# Mutating a minibinder against an HNH nuclease domain

The target is an HNH nuclease domain-containing protein.

Target sequence: MNLSNEFHPAAKPVKARKDKLKPRVREKKPKKRKGKAQTYKGRVIPSRKVRGSVSKREYTRMVEEFGSACLVCGSTYNIEAHHVRFRSQGGRGKWRNLAPLCKIHHQLAHQDRDFADWLRKEREVRYGPWYWADEYDLFQAGLIPNTTKEAFEKFMREEERRAQMVRDRPGGDIAGRREIGDCGDNGE

Starting binder: QSPEARRQIREVERLARELKEKNPAIFREYEPLIDFSLEKLRKIKNPRKRKELFQAYREYLQNLISQ

All structures and binding outcomes here are computed predictions, not laboratory measurements.

## Round 1: Leu33Asn/Ala56Trp/Tyr57Phe

Which direction does predicted binding move with Leu33Asn/Ala56Trp/Tyr57Phe? Sharply downward, and the starting design remains the template, the best design so far.

The binder's Leu33, in helix 2, lies against target Trp118, Lys121 and Glu122. In helix 3, its Ala56 meets target Phe115 and its Tyr57 meets target Trp118. The variant cannot be placed reliably, so its contacts are unknown. Polar asparagine may suit the aromatic surface poorly, or tryptophan may overfill alanine's space.

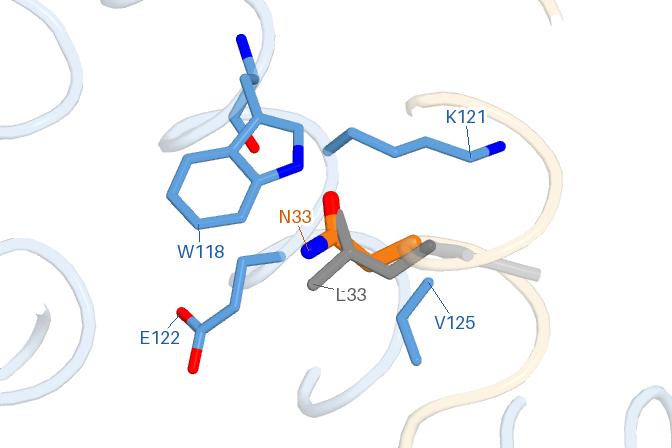
Leu33Asn, laid onto the earlier pose, with the old side chain gray, the new one orange and target Trp118, Lys121, Glu122 and Val125 blue. Each close-up shows one of several predicted models, with close polar atoms joined by dashes; the description keeps to bonds found in a majority of the models.

## Round 2: Tyr60Trp

Where does Tyr60Trp land relative to the template in predicted binding? Above it, and it becomes the new template.

Tyr60, in helix 3, touches target Leu71, Val72 and Trp118 and hydrogen-bonds to target Glu122. Tryptophan gives up Leu71 and Glu122 but keeps the other contacts, including a backbone-to-backbone hydrogen bond with Val72. Its broader ring plausibly covers this hydrophobic patch well enough to outweigh the losses.

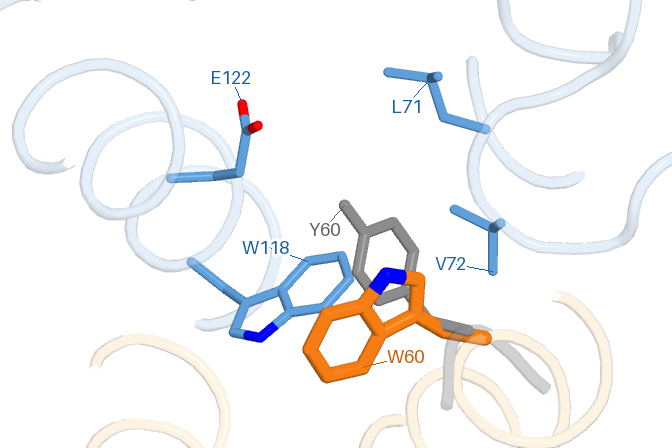
Tyr60Trp with target Leu71, Val72, Trp118 and Glu122.

## Round 3: Gln1Met/Glu13Gln/Glu31Lys

Is predicted binding preserved, improved or reduced following Gln1Met/Glu13Gln/Glu31Lys? Improved, and all three mutations enter the template.

None of the original residues has a lasting target contact, nor does Met1. As the binder repositions, Gln13 in helix 1 grazes target Ile180, Asp182 and Cys183, while Lys31 in helix 2 brushes target Arg178. Such faint contacts do not explain the gain.

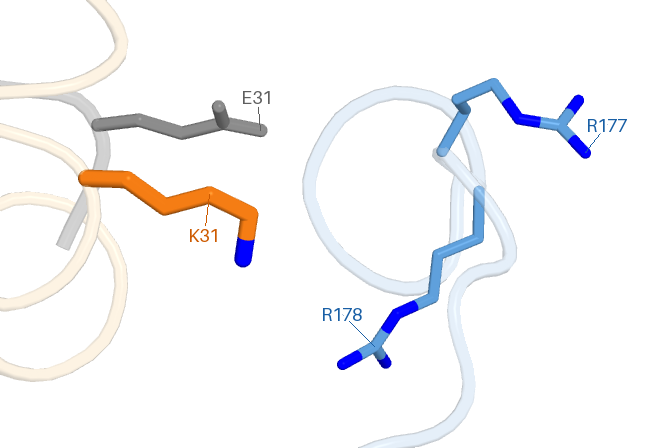
Glu31Lys with target Arg177 and Arg178.

## Round 4: Ile44Thr

True or false: Ile44Thr is predicted to cost the binder some binding. True, and the template keeps isoleucine.

Ile44, in the loop between helices 2 and 3, rests against target Asp114. Threonine loses that contact and the binder moves. Although aspartate is charged, the longer, nonpolar side chain seems to fit against it better.

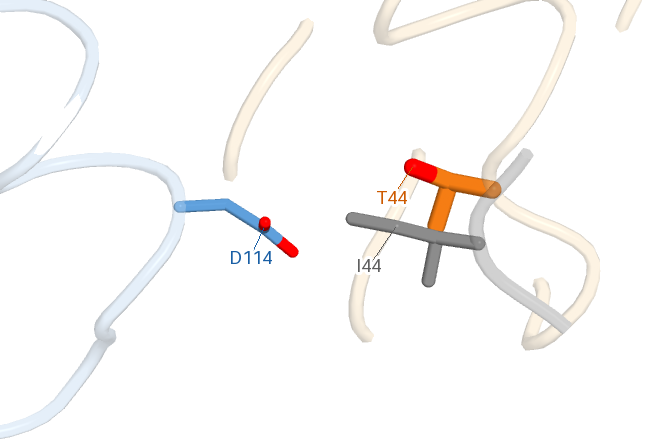
Ile44Thr with target Asp114.

## Round 5: Gln13Phe/Tyr30Lys/Leu33Met

Does Gln13Phe/Tyr30Lys/Leu33Met make this a weaker binder in the prediction? Yes, much weaker, so the template stands.

Phe13 settles against target Ile180 and Cys183, but Lys30 loses tyrosine's hydrogen bond to target Arg126, whose positive charge could repel it. Met33 keeps target Trp118 while trading Lys121 and Glu122 for Val72. The binder's Lys40 and Ile44 also leave target Asp114, so the damage may be spread across the interface.

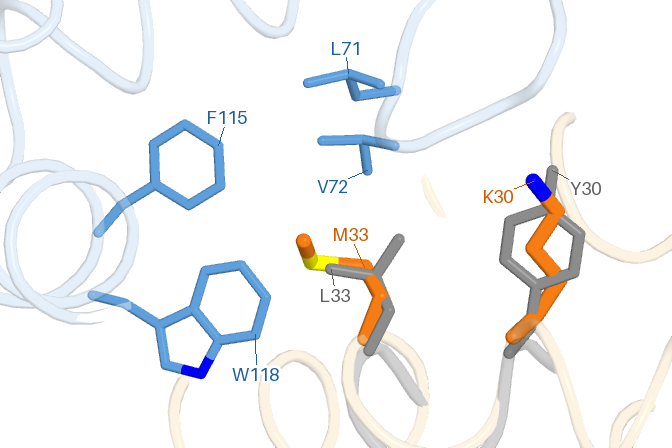
Leu33Met and Tyr30Lys, with the old binder laid onto the new pose, near target Leu71, Val72, Phe115 and Trp118.

## Round 6: Gln13Trp/Pro32Gln/Ser37Trp

Which way does modelled binding move with Gln13Trp/Pro32Gln/Ser37Trp? Far downward, and none is kept.

In the template, Gln13 only skims the target, Pro32 sits against target Val125 and Arg167, and Ser37 hydrogen-bonds to target Trp118. No dependable complex emerges for the variant. Crowding is one possible cause, since a large ring replaces a small serine right beside Trp118.

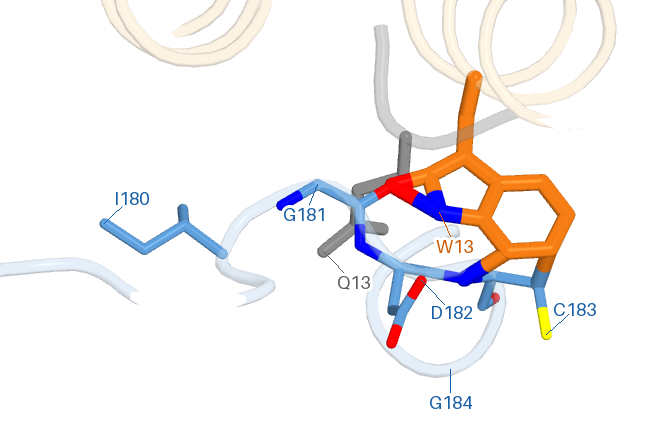
Gln13Trp with target Ile180, Asp182 and Cys183.

## Round 7: Arg10Ala/Leu33Met/Asn63Thr

Where does the prediction put Arg10Ala/Leu33Met/Asn63Thr relative to the template? Well below it, so the template is unchanged.

Ala10, in helix 1, cannot make arginine's hydrogen bond to the backbone of target Gly187. Thr63, in helix 3, exchanges a contact with target Cys73 for a hydrogen bond to the backbone of target Val72. Met33 retains leucine's partners this time, but the binder's Pro32 loses target Arg167. No single mutation can be blamed.

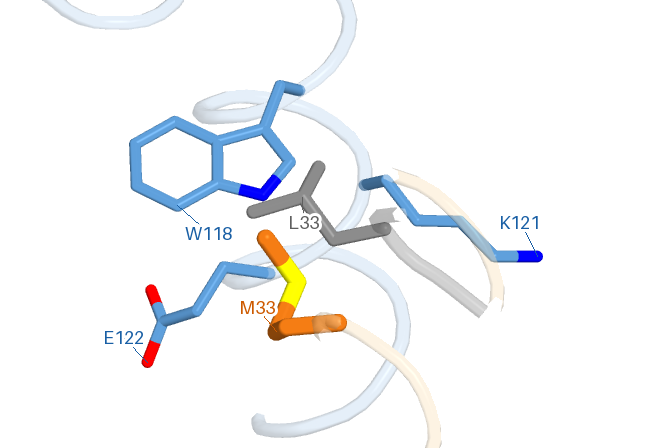
Leu33Met with target Trp118, Lys121 and Glu122.

## Round 8: Arg17Ile/Glu52His/Tyr57Arg

Does Arg17Ile/Glu52His/Tyr57Arg preserve, improve or reduce computed binding? It greatly reduces it, and the variant is dropped.

Arg17 has only a glancing contact with target Ile180. Glu52 sits near the like-charged target Asp112, so histidine might offer relief there. However, arginine at 57 puts a charge where an aromatic ring meets target Trp118. That is a plausible cost, though the variant's placement is too uncertain to check.

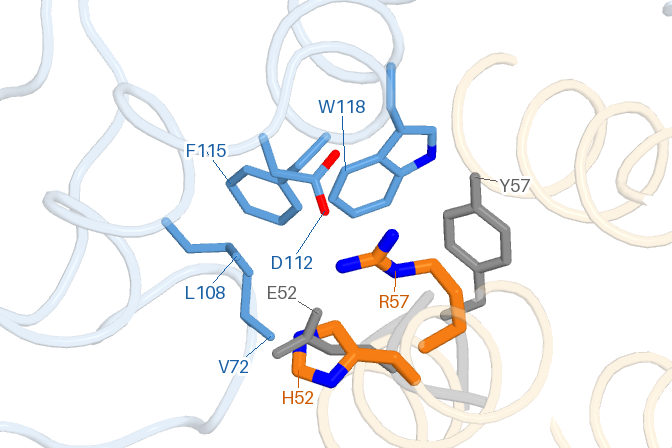
Tyr57Arg and Glu52His with target Asp112, Phe115 and Trp118.

## Round 9: Arg6Val

True or false: Arg6Val would give up some predicted binding. False; it stays about level, and the template retains Arg6.

This helix 1 arginine just reaches target Glu188, whereas valine makes no persistent contact. The charge pairing apparently contributes little.

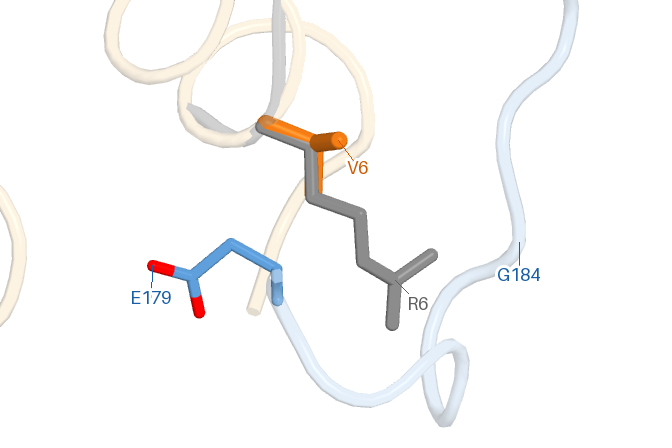
Arg6Val, with the old binder laid onto the new pose, near target Glu179 and Gly184.

## Round 10: Phe27Ile/Leu53Trp/Tyr57Met

Is Phe27Ile/Leu53Trp/Tyr57Met expected to weaken binding? Yes, greatly, and the template stays.

Trp53 adds target Trp118 to leucine's partners, target Asp114 and Phe115. Met57 keeps Trp118 and also reaches Phe115, while the binder's Phe36 gains target Asp117. Yet Ile27 loses phenylalanine's contact with target Ile180, and the binder's Ile44 leaves Asp114. Extra bulk in helix 3 may displace the binder from a better fit.

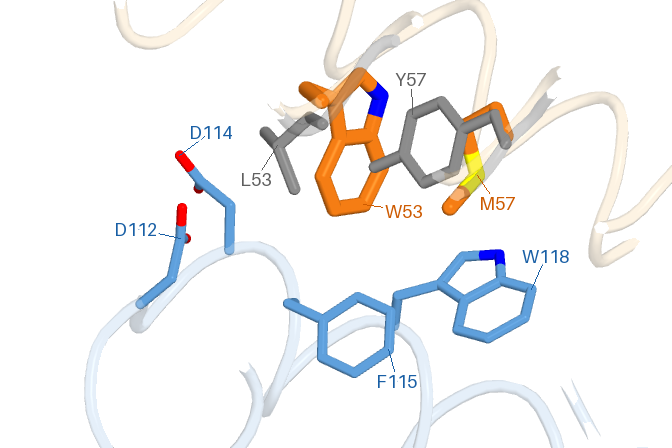
Leu53Trp and Tyr57Met with target Asp114, Phe115 and Trp118.

## Round 11: Gln13Glu/Ala16Ile/Glu29Arg

In which direction does Gln13Glu/Ala16Ile/Glu29Arg take predicted binding? Steeply downward, so nothing carries forward.

Glu29, in helix 2, forms a salt bridge with target Arg126. Arginine turns that attraction into a meeting of positive charges, the likeliest cause. Positions 13 and 16 also lose their target contacts, including Ala16's with target Ile180.

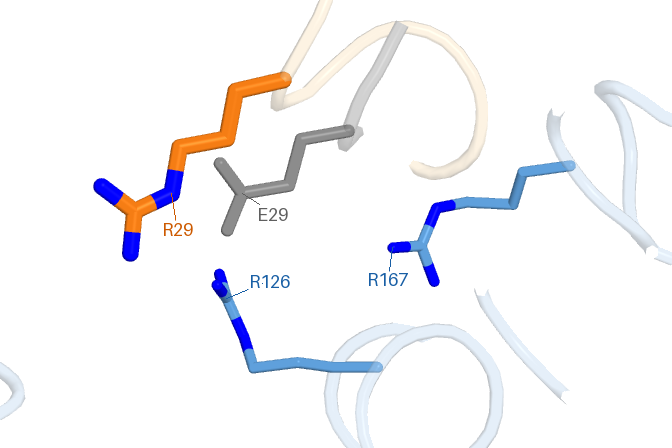
Glu29Arg with target Arg126 and Arg167.

## Round 12: Pro32Tyr/Ala56Leu/Tyr57His

Where does Pro32Tyr/Ala56Leu/Tyr57His land against the template in modelled binding? Far below it, and it is set aside.

All three positions keep their partners, and Leu56 adds target Leu108. The losses lie elsewhere: the binder's Ile44 leaves target Asp114, its Leu53 leaves target Phe115, and its Trp60 loses the backbone hydrogen bond to target Val72. The larger residues at 32 and 56 may wedge the surfaces apart.

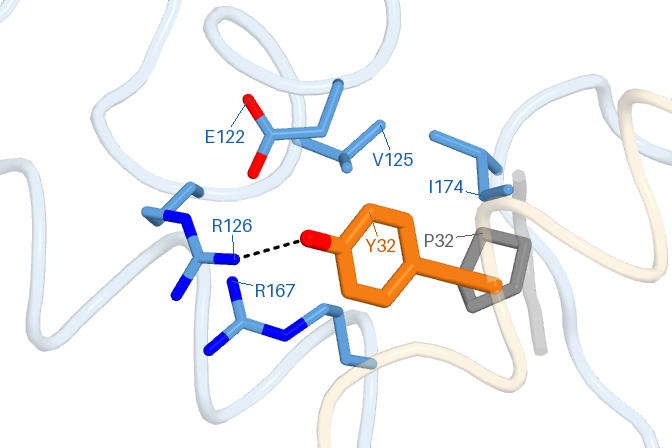
Pro32Tyr with target Val125, Arg126 and Arg167.

## Round 13: Phe36Asp/Ser37Ala/Tyr57Phe

Is computed binding preserved, improved or reduced after Phe36Asp/Ser37Ala/Tyr57Phe? Improved, and this variant becomes the template.

Asp36 keeps phenylalanine's contacts with target Trp118 and Lys121, and its charge may suit the lysine, although no salt bridge appears. Ala37 loses serine's hydrogen bond and only brushes Trp118, while Phe57 stays against that ring.

The binder resettles: Leu33's backbone now hydrogen-bonds to Trp118, and Lys40 gains target Asp117 and Trp118. Lys40 loses its salt bridge with target Asp114, and Pro32 loses target Arg167. Smaller side chains may let helix 2 sit more snugly, but credit belongs to the set. Tyr57Phe also appears in round 1, which suggests that its companions drive the loss there.

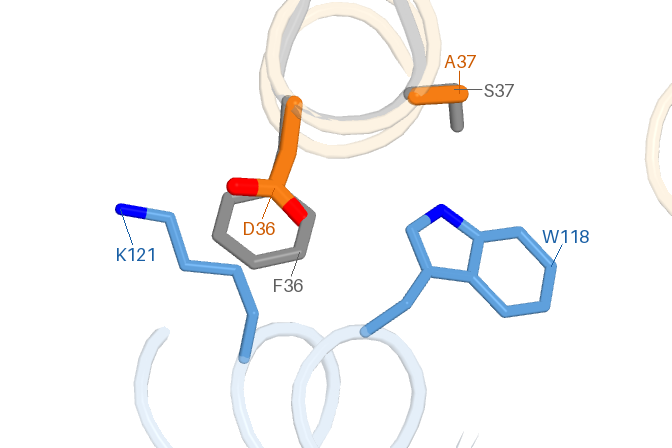
Phe36Asp and Ser37Ala, with the old binder laid onto the new pose, beside target Trp118 and Lys121.

## Round 14: Ala37Leu/Leu38Lys/Lys49Met

True or false: Ala37Leu/Leu38Lys/Lys49Met costs the binder predicted binding. True, a great deal, so the template holds.

In the template, Leu38 has no regular target partner and Lys49 only grazes target Asp112. The variant's placement is unreliable. Leucine at 37 may crowd target Trp118, as tryptophan may in round 6, though neither is tested alone.

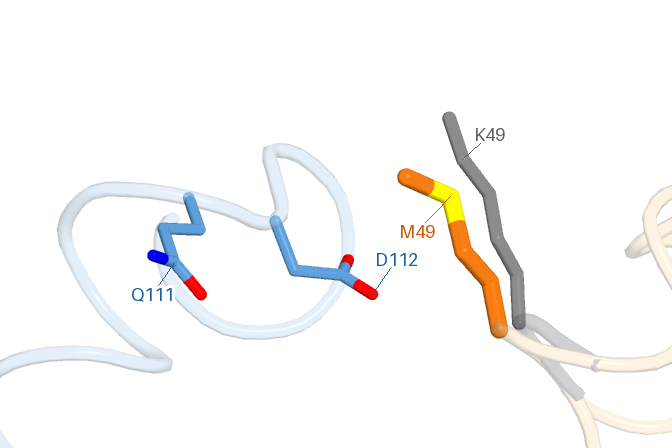
Lys49Met, laid onto the earlier pose, with target Gln111 and Asp112.

## Round 15: Leu33Glu/Asn63Trp/Leu64Ile

Would Leu33Glu/Asn63Trp/Leu64Ile make a weaker binder, as modelled? Yes, far weaker, and it is discarded.

No trustworthy complex is predicted. Glu33 would put a negative charge by target Trp118 and Glu122, while Trp63 would need extra room at target Cys73. Either could be responsible; the binder's Leu64 has no lasting target contact to lose.

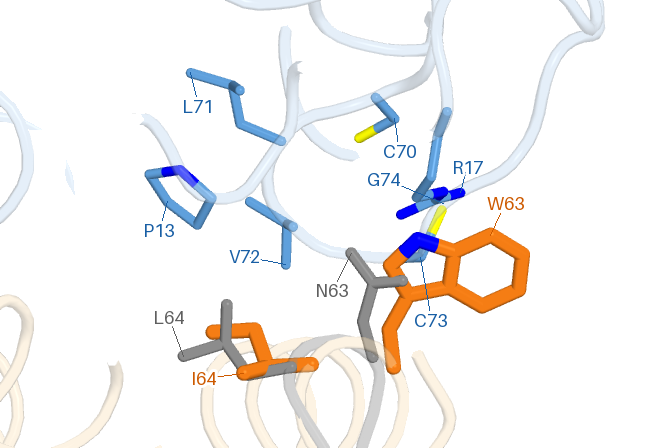
Asn63Trp and Leu64Ile, laid onto the earlier pose, with target Leu71, Val72, Cys73 and Gly74.

## Round 16: Arg17Thr/Leu53Phe/Gln67Leu

Which way does predicted binding go with Arg17Thr/Leu53Phe/Gln67Leu? A long way down, leaving the template in place.

Thr17 loses a faint contact with target Glu188, and position 67 stays clear of the target. Phe53 keeps target Asp114 and Phe115 and adds Trp118, like tryptophan in round 10. The contacts alone do not explain the drop, but the binder moves in both rounds, hinting that a ring is too bulky here.

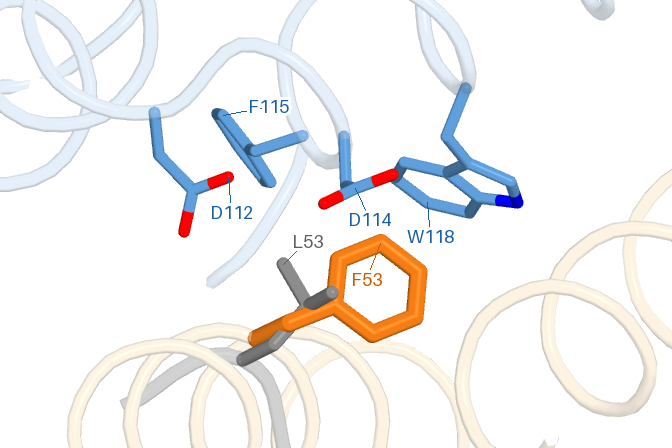
Leu53Phe with target Asp114, Phe115 and Trp118.

## Round 17: Gln13Glu

Where does Gln13Glu land relative to the template in predicted binding? On par, and Gln13 stays.

Restoring the original glutamate swaps fleeting contacts with target Asn186 and Glu188 for one with target Ile180. This suggests that position 13 matters little to round 3's gain or round 11's loss, although those templates differ.

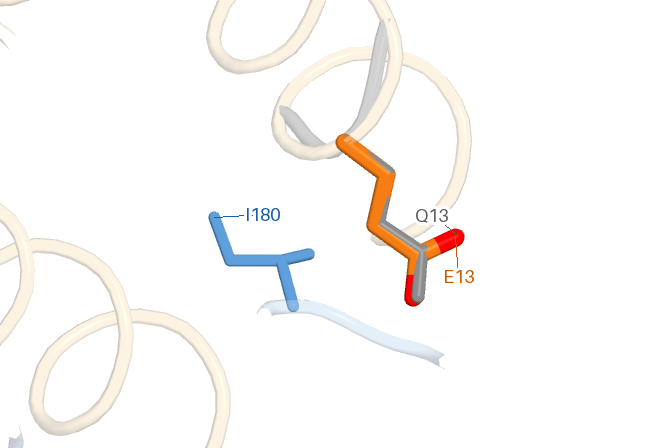
Gln13Glu, with the old binder laid onto the new pose, near target Ile180.

## What the predictions favor

The best design comes from round 13 and carries Gln1Met/Glu13Gln/Glu31Lys/Phe36Asp/Ser37Ala/Tyr57Phe/Tyr60Trp. Its predicted binding is far better than the starting design's, and its interface is modelled with confidence.

Final binder: MSPEARRQIREVQRLARELKEKNPAIFREYKPLIDDALEKLRKIKNPRKRKELFQAFREWLQNLISQ

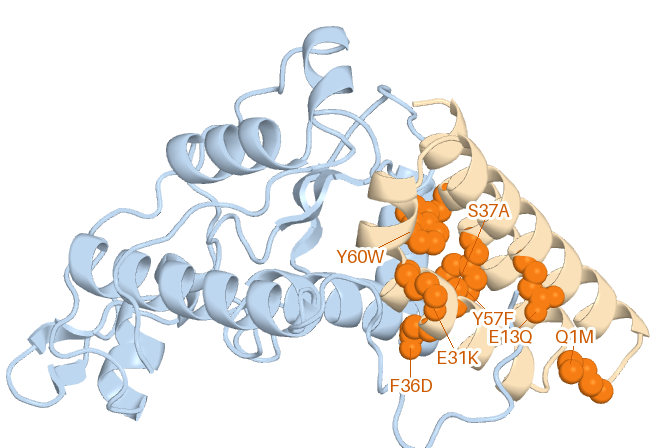
The final complex, with the target pale blue, the binder pale orange and side chains that differ from the start as orange spheres.

The predictions favor binder helices 2 and 3 gathered around target Trp118, with leucine at 33, phenylalanine at 57 and tryptophan at 60, which also meets target Val72. Aspartate at 36 and a small residue at 37 fit alongside. Modest nonpolar side chains, Leu53 and Ala56, suit target Phe115, while Ile44 and Lys40 cover target Asp114. Target Arg126 is served by the binder's acidic Glu29 and hydrogen-bonding Tyr30.

Single mutations support tryptophan over tyrosine at 60 and isoleucine over threonine at 44, and show some tolerance at 6 and 13. The other preferences are inferred from combined changes: avoid positive charge facing target Arg126, polar replacements at binder positions 33 and 57, and added bulk at 32, 37, 53 and 56.